The target is an anti-sigma factor antagonist from Streptomycetaceae.

Target sequence: MRRKTVTGLRVTHRPGPDGSRVVEVTGEADLDTAPELARALREALGGRPAPRTLVVDCSRLGFCSSSGLNELIKARRAAIEAGIAFRLGAPSGQVVRLLEVTGTDGVFEVVEPRR

Starting antibody Fv, numbered sequentially along each chain: VH: EVQLVESGGGLVQPGGSLRLSCAASGFTLSKAVMNWVRQAPGKGLEWVGEIGPGFVSPTTHYAESVKGRFTISRDDSKNSLYLQMNSLKTEDTAVYYCARIKLEKNPSGRSAPTFDPWGQGTTVTVSS VL: DIVMTQTPLSLSVTPGQPASISCKSSQSLLDSYGNTFLNWVLQKPGQSPQRLIYEVSNRASGVPDRFSGSGSGTDFTLKISRVEAEDVGVYYCMQMGETTTFGQGTKLEIK

Computed backbone of the complex, before any changes:
Amino acid sequence: MRRKTVTGLRVTHRPGPDGSRVVEVTGEADLDTAPELARALREALGGRPAPRTLVVDCSRLGFCSSSGLNELIKARRAAIEAGIAFRLGAPSGQVVRLLEVTGTDGVFEVVEPRR
Amino acid sequence: EVQLVESGGGLVQPGGSLRLSCAASGFTLSKAVMNWVRQAPGKGLEWVGEIGPGFVSPTTHYAESVKGRFTISRDDSKNSLYLQMNSLKTEDTAVYYCARIKLEKNPSGRSAPTFDPWGQGTTVTVSS
Amino acid sequence: DIVMTQTPLSLSVTPGQPASISCKSSQSLLDSYGNTFLNWVLQKPGQSPQRLIYEVSNRASGVPDRFSGSGSGTDFTLKISRVEAEDVGVYYCMQMGETTTFGQGTKLEIK
Repeated sequence: MRRKTVTGLRVTHRPGPDGSRVVEVTGEADLDTAPELARALREALGGRPAPRTLVVDCSRLGFCSSSGLNELIKARRAAIEAGIAFRLGAPSGQVVRLLEVTGTDGVFEVVEPRR
Repeated sequence: EVQLVESGGGLVQPGGSLRLSCAASGFTLSKAVMNWVRQAPGKGLEWVGEIGPGFVSPTTHYAESVKGRFTISRDDSKNSLYLQMNSLKTEDTAVYYCARIKLEKNPSGRSAPTFDPWGQGTTVTVSS
Repeated sequence: DIVMTQTPLSLSVTPGQPASISCKSSQSLLDSYGNTFLNWVLQKPGQSPQRLIYEVSNRASGVPDRFSGSGSGTDFTLKISRVEAEDVGVYYCMQMGETTTFGQGTKLEIK
């Protein structure tokens, strides 16, 4: 299995504190990169061990289109069904505006992944 | 209605094997984190192990007291969870419950985990 | 592993009187995100466990308001303001952080 950087997006995940798993998203989430975002989120939810909380670290996510948002929404639904809390970390101004414009700003729990 | 029903308990000699089943209805078992918890006679609850969601490599975790002897699996076509117990000891005598992790929203809108539902339990007795 | 210690292990209460159960964890349950995943479950005689309180102080659906939970860090308390006959059973605290562990249980009986 090779590490993949699709044009404009890098997604990695690591163990976080207190049984969390952190998905770090860097670059742009759009129509071309959404499939890689979806794959990485699915892997993070099904990884070993199953996390109590999945945090999507958006601090380096410079742009998110409706395609990227749709993948975040689908991952959130899967997490809730599994019993895994789903949270966004440090969303940028562009991401916050996207959530507001689409009426989804109340959908996501937002957290600071570090102290 | 969401339900879990365990079966397969019984009397077995030390060193023997037994497989417990947990049938789920009202939700897709493979999409949830599922747990086994046991309770020895007159004793408290003890976590046994868990299996994570999804169809990628099964992710399991076990208590030290059962590691290497117990195996959790599931059969998605039957919406069922299993606990394979090998090399049984008298200390394994207990009622065995399966339980699902379910998120609840607190008043501030943040999610917190619970075990809901629990099954009714199935009794395993390990004695000569 | 986080050890959960309950006191008392047994409690005998006259109907209508209050009851209080203490639960202590071996390390803080306050996580890096500000969550405290401390729950209480009740196992009535002959029944499987059922959820009672989640995240320190929130009553599960259908739980009477005479039950309340409080605490933070390592020290938590379950209170029943007026014990009724239906409250008989064993009460467990449990933490659901990185791992899952239970207290020893507190058996509540009516005198």

All structures and binding effects described here are computed, not measured.

## Variant 1: heavy Glu50Trp

With heavy Glu50Trp, the binder is predicted to hold the target far less firmly than the starting design, the initial baseline. The glutamate, in CDR-H2, forms a salt bridge with target Arg52. Tryptophan yields no reliable pose, so lost charge and added bulk are only plausible causes.

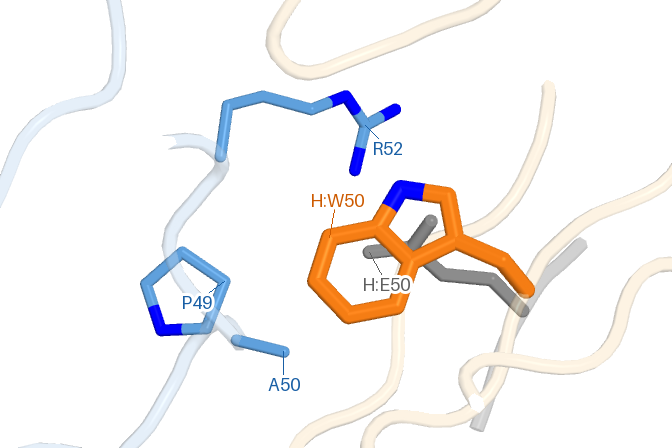
Heavy Glu50Trp overlaid on the baseline pose, with the old side chain gray, the new one orange, and target Pro49, Ala50 and Arg52 blue. These views use one predicted model apiece and draw its polar contacts as dashes; the text goes by what most predictions agree on, which may be fewer bonds.

## Variant 2: heavy Pro53Leu

In the computation, heavy Pro53Leu appears to compromise binding severely. This CDR-H2 proline rests against target Ala82. The leucine variant cannot be placed with confidence; the compact, rigid ring may be needed to shape the loop.

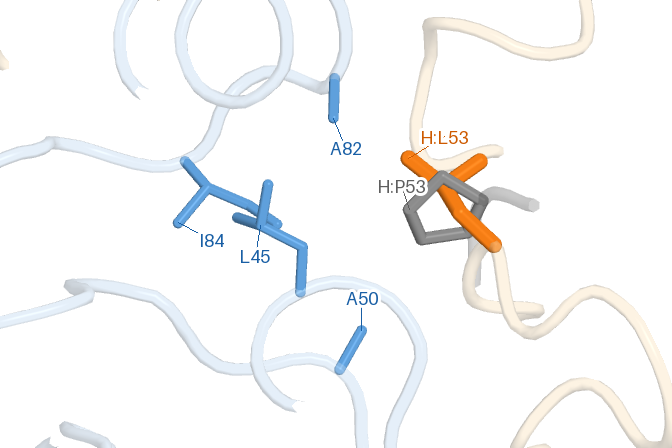
Heavy Pro53Leu overlaid on the baseline pose, with target Leu45, Ala50, Ala82 and Ile84.

## Variant 3: heavy Ala32Gly

If heavy Ala32Gly is applied, binding is expected to fall sharply. The CDR-H1 alanine only grazes target Glu81 and Ala82, and the variant has no dependable pose. Contacts do not explain the loss, though glycine may loosen the loop.

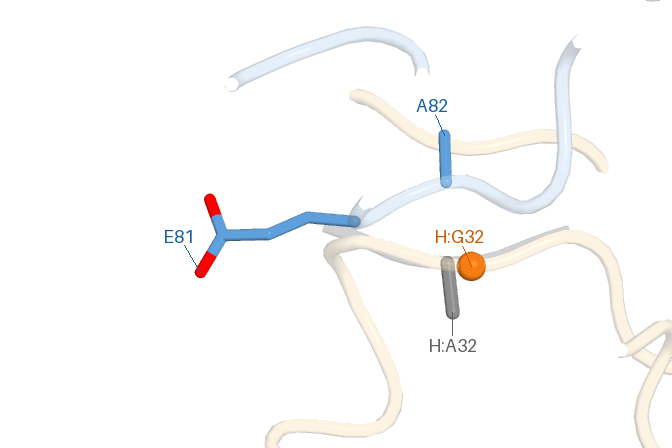
Heavy Ala32Gly, with target Glu81 and Ala82.

## Variant 4: light Asn35Asp

This variant carries light Asn35Asp, which far outperforms the baseline in predicted binding. The CDR-L1 asparagine scarcely reaches target Arg87, whereas aspartate forms a salt bridge with it. Adding a complementary charge without adding bulk probably accounts for the gain. Elsewhere, light Ser32 and Tyr33 engage target Arg114, and heavy Thr59 hydrogen-bonds to the backbone of target Gly47. The edit joins the baseline.

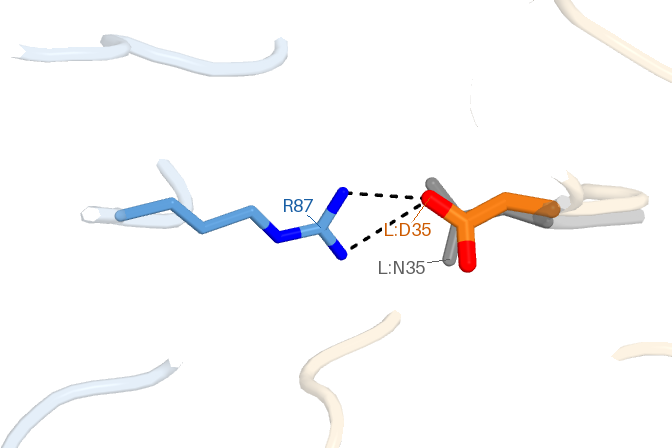
Light Asn35Asp, with target Arg87.

## Variant 5: light Gly97Phe

With light Gly97Phe, the modelled binder grips the target much less firmly. The CDR-L3 glycine hydrogen-bonds through its backbone to target Arg52. Phenylalanine gives up that bond and lies against target Asp18, probably a poor partner for a nonpolar ring.

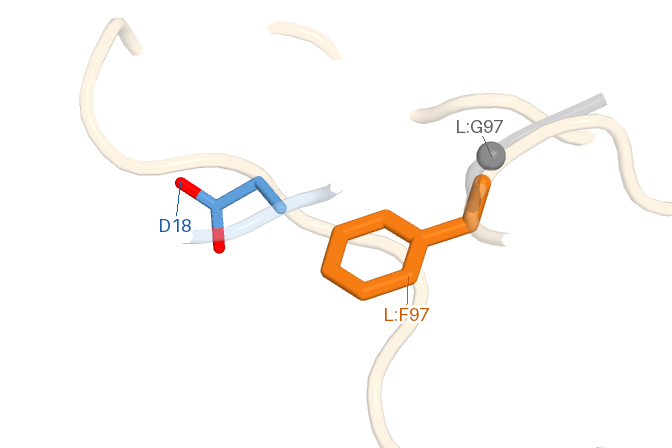
Light Gly97Phe, with target Asp18.

## Variant 6: heavy Lys31Asn

By prediction, heavy Lys31Asn appears roughly neutral. At this CDR-H1 position, both residues pack against target Glu81 and share a backbone-to-backbone hydrogen bond with target Ala82. Asparagine adds a hydrogen bond to Glu81 without evident benefit, so lysine stays.

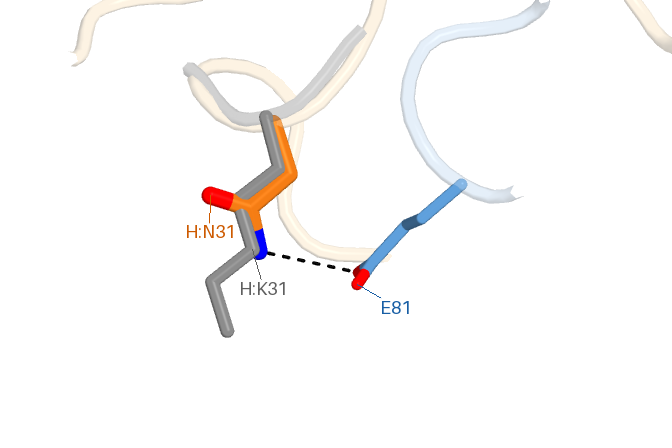
Heavy Lys31Asn, with target Glu81.

## Variant 7: heavy Lys31Tyr

If heavy Lys31Tyr is applied, computed binding drops steeply. Tyrosine still contacts target Glu81 but loses the backbone bond to target Ala82. Lysine and asparagine both keep that bond, suggesting that the bulky ring displaces a useful main-chain contact.

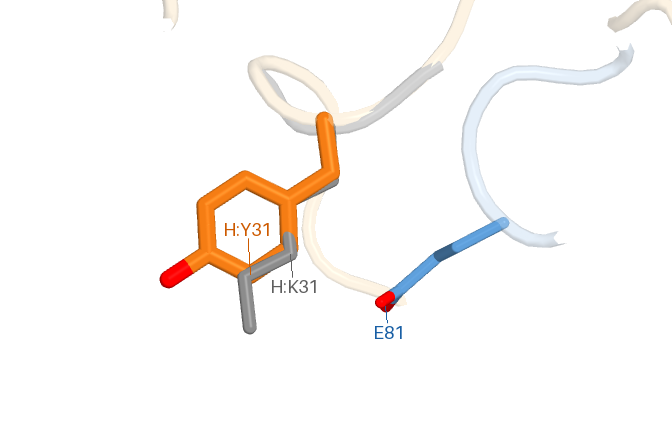
Heavy Lys31Tyr, with target Glu81.

## Variant 8: heavy Ile101Gln

Here the binder carries heavy Ile101Gln, which surpasses the baseline in predicted binding. The CDR-H3 isoleucine simply packs against target Gly83. Glutamine keeps that contact and adds hydrogen bonds to the Gly83 backbone and to target Arg52, so its amide seems to satisfy polar groups that a hydrocarbon cannot. Light Phe37 and Met96 also close against Arg52, although light Tyr33 releases target Pro17 and Ser20. The edit is carried forward.

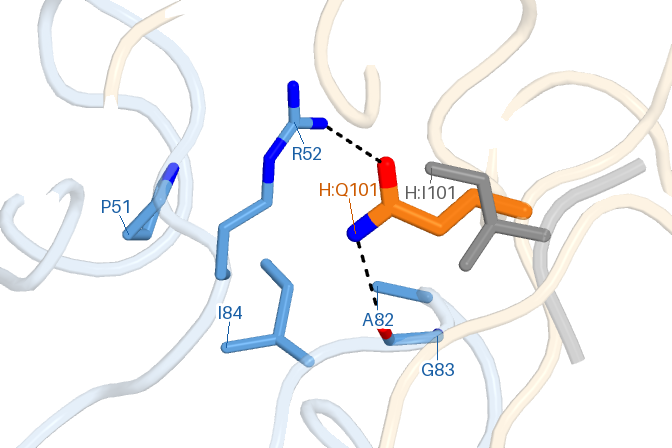
Heavy Ile101Gln, with target Pro51, Arg52, Ala82, Gly83 and Ile84.

## Variant 9: light Met96Asp

With light Met96Asp, the binder is expected to hold the target far more weakly. The CDR-L3 methionine lies against target Arg52, while aspartate forms a salt bridge and a backbone hydrogen bond with it. However, heavy Glu50 and Gln101 lose their bonds to that arginine. The new charge may compete with an existing network instead of extending it.

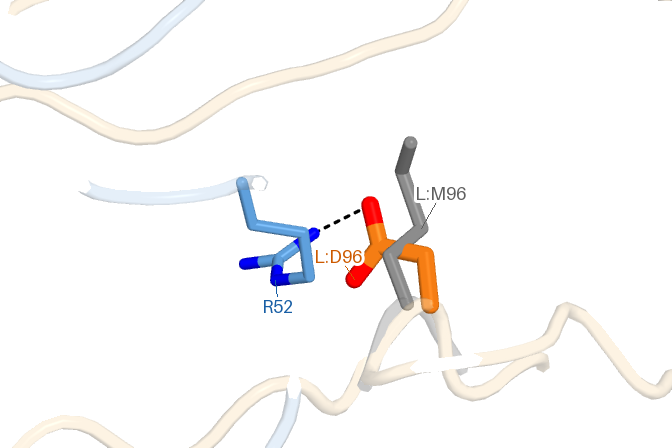
Light Met96Asp, with target Arg52.

## Variant 10: light Gly97Glu

In the model, light Gly97Glu appears to weaken binding. Glutamate loses glycine's backbone bond to target Arg52 and only brushes that residue and target Asp18 and Gly19. Light Met96 gains a backbone bond to Arg52, apparently without compensating. Since phenylalanine also fares poorly, this position probably needs glycine's small size or backbone freedom.

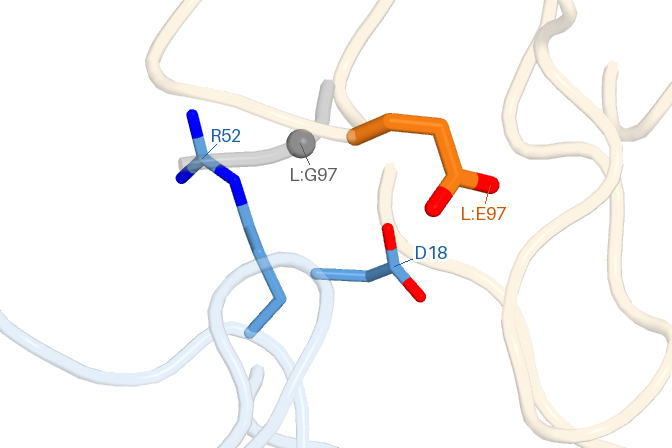
Light Gly97Glu, with target Asp18 and Arg52.

## Variant 11: heavy Val33Met

If heavy Val33Met is applied, predicted binding goes down greatly. The CDR-H1 valine nestles against target Ala50 and Ile84. Methionine retains the Ala50 contact and the backbone bond to target Ala82, but loses Ile84. A short, branched side chain seems to fit this nonpolar patch better than a long, flexible one.

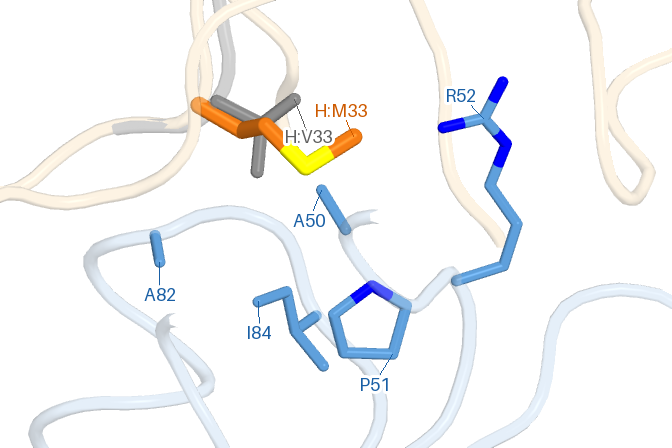
Heavy Val33Met, with target Ala50, Pro51, Arg52, Ala82 and Ile84.

## Variant 12: heavy Glu50Arg

This variant carries heavy Glu50Arg, which falls far below the baseline in computed binding. Arginine preserves a hydrogen bond to the backbone of target Ala50 but forfeits the salt bridge to target Arg52, which also loses its bond to heavy Gln101 and pairs with light Asp31. As with tryptophan, a larger residue lacking negative charge probably disturbs this site.

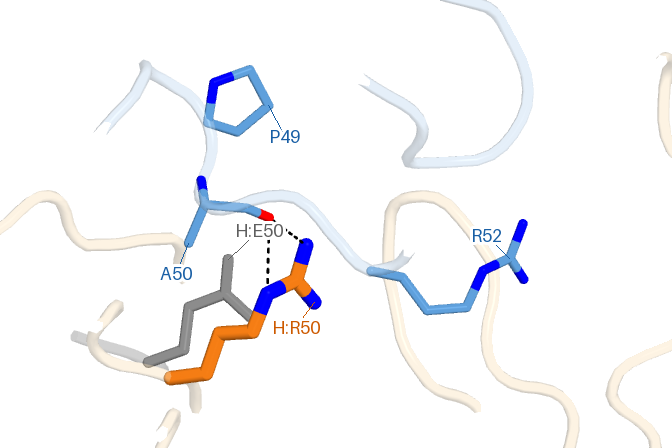
Heavy Glu50Arg, with target Pro49, Ala50 and Arg52.

## Variant 13: heavy Ala32Met

With heavy Ala32Met, the predicted hold on the target is much weaker. Methionine contacts target Glu81 and Ala82 more fully than alanine does, yet heavy Gln101 and light Thr99 lose hydrogen bonds to target Arg52. Given the glycine result, alanine may steady the loop without crowding its neighbours.

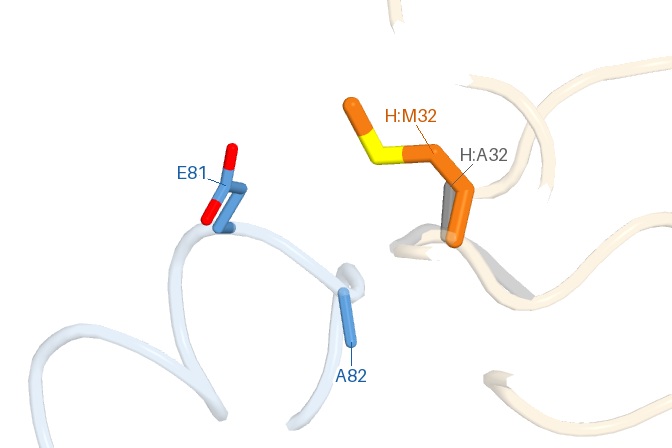
Heavy Ala32Met, with target Glu81 and Ala82.

## Variant 14: light Met96Gln

As computed, light Met96Gln appears to impair binding. Glutamine keeps little of methionine's contact with target Arg52, and light Thr99 loses its backbone bond to that residue. Together with the aspartate result, this suggests that nonpolar packing against the arginine suits the position.

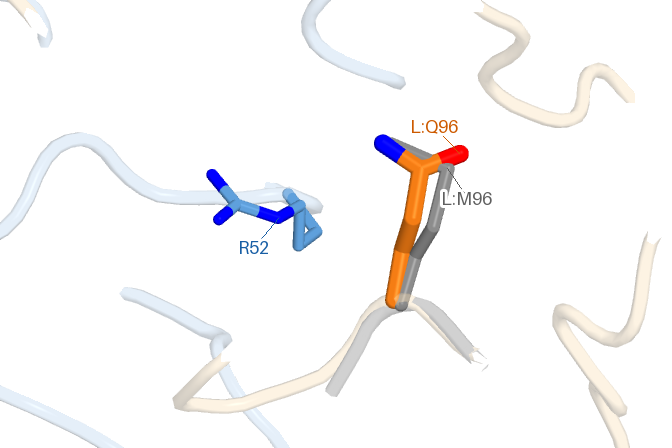
Light Met96Gln, with target Arg52.

## Variant 15: heavy Gln101Asn

If heavy Gln101Asn is applied, binding is expected to decline. Asparagine still touches target Gly83 but, like isoleucine, lacks the hydrogen bonds to its backbone and to target Arg52. The side chain is one methylene shorter than glutamine, so reach probably matters as well as polarity.

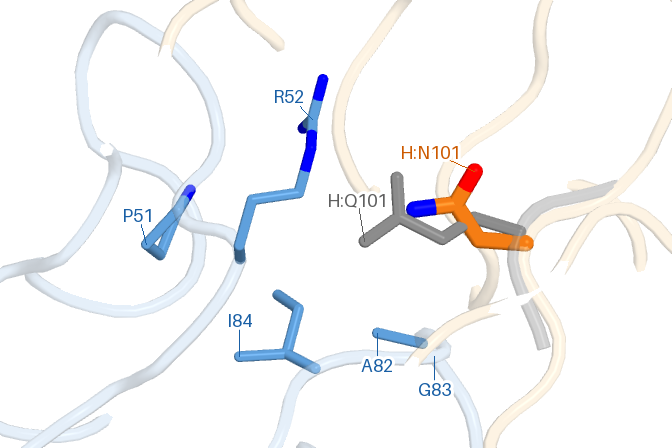
Heavy Gln101Asn, with target Pro51, Arg52, Ala82, Gly83 and Ile84.

## Variant 16: light Glu98Ser

Here the binder carries light Glu98Ser, which outperforms the baseline in modelled binding. The CDR-L3 glutamate presses against target Asp18, whereas serine only skims target Asp18, Gly19 and Pro49, plausibly relieving repulsion between like charges. Heavy Gln101 gains a bond to the backbone of target Pro51, and heavy Pro113 and light Met96 add contacts with target Arg52. Heavy Glu50 loses its salt bridge to Arg52, which therefore seems dispensable in this setting. The edit is kept.

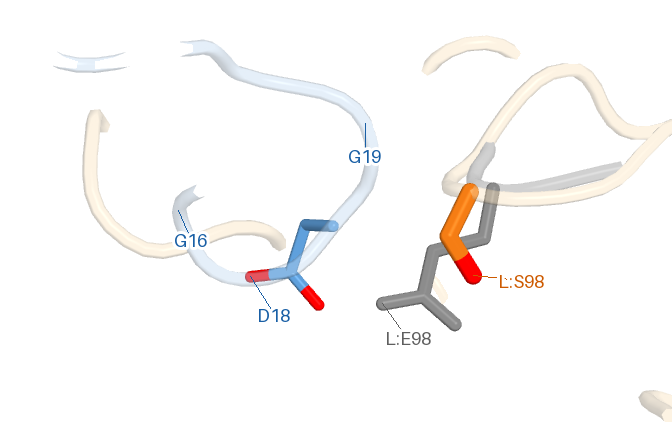
Light Glu98Ser, with target Gly16, Asp18 and Gly19.

## What the target wants

The best design combines light Asn35Asp/Glu98Ser with heavy Ile101Gln. It is predicted to bind far better than the start, and its interface is modelled with confidence.

Final sequence: VH: EVQLVESGGGLVQPGGSLRLSCAASGFTLSKAVMNWVRQAPGKGLEWVGEIGPGFVSPTTHYAESVKGRFTISRDDSKNSLYLQMNSLKTEDTAVYYCARQKLEKNPSGRSAPTFDPWGQGTTVTVSS VL: DIVMTQTPLSLSVTPGQPASISCKSSQSLLDSYGDTFLNWVLQKPGQSPQRLIYEVSNRASGVPDRFSGSGSGTDFTLKISRVEAEDVGVYYCMQMGSTTTFGQGTKLEIK

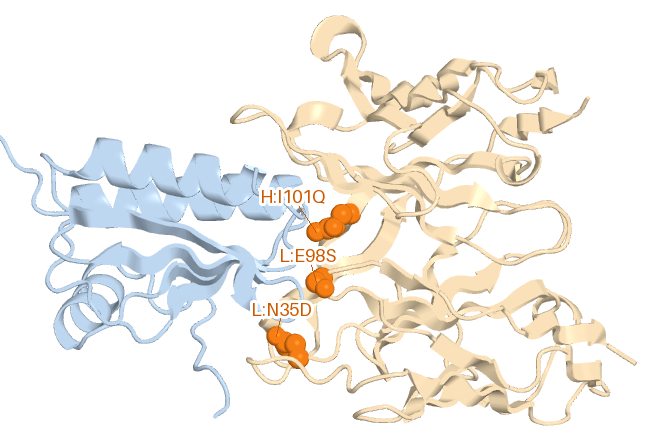
The final complex, with the target pale blue, the binder pale orange, and the side chains of light Asn35Asp/Glu98Ser and heavy Ile101Gln as orange spheres.

The predictions favor a binder that surrounds target Arg52 with hydrogen bonds and packing: a long amide at heavy 101, methionine at light 96, and glycine at light 97 with its backbone available. They also favor an acid at light 35, facing target Arg87, and a small, neutral residue at light 98, near target Asp18.

Along target Glu81 to Ile84, the preference is for compact residues, namely heavy Ala32, Val33 and Pro53. Heavy 31 accepts lysine or asparagine, both of which preserve the backbone bond to target Ala82. Heavy 50 fares best as glutamate among the residues tried.

The predictions argue against added bulk at these heavy-chain positions, glycine at heavy 32, a shorter amide at heavy 101, polar replacements at light 96, and large side chains at light 97. Even a new salt bridge can accompany weaker predicted binding when the network around target Arg52 is disrupted.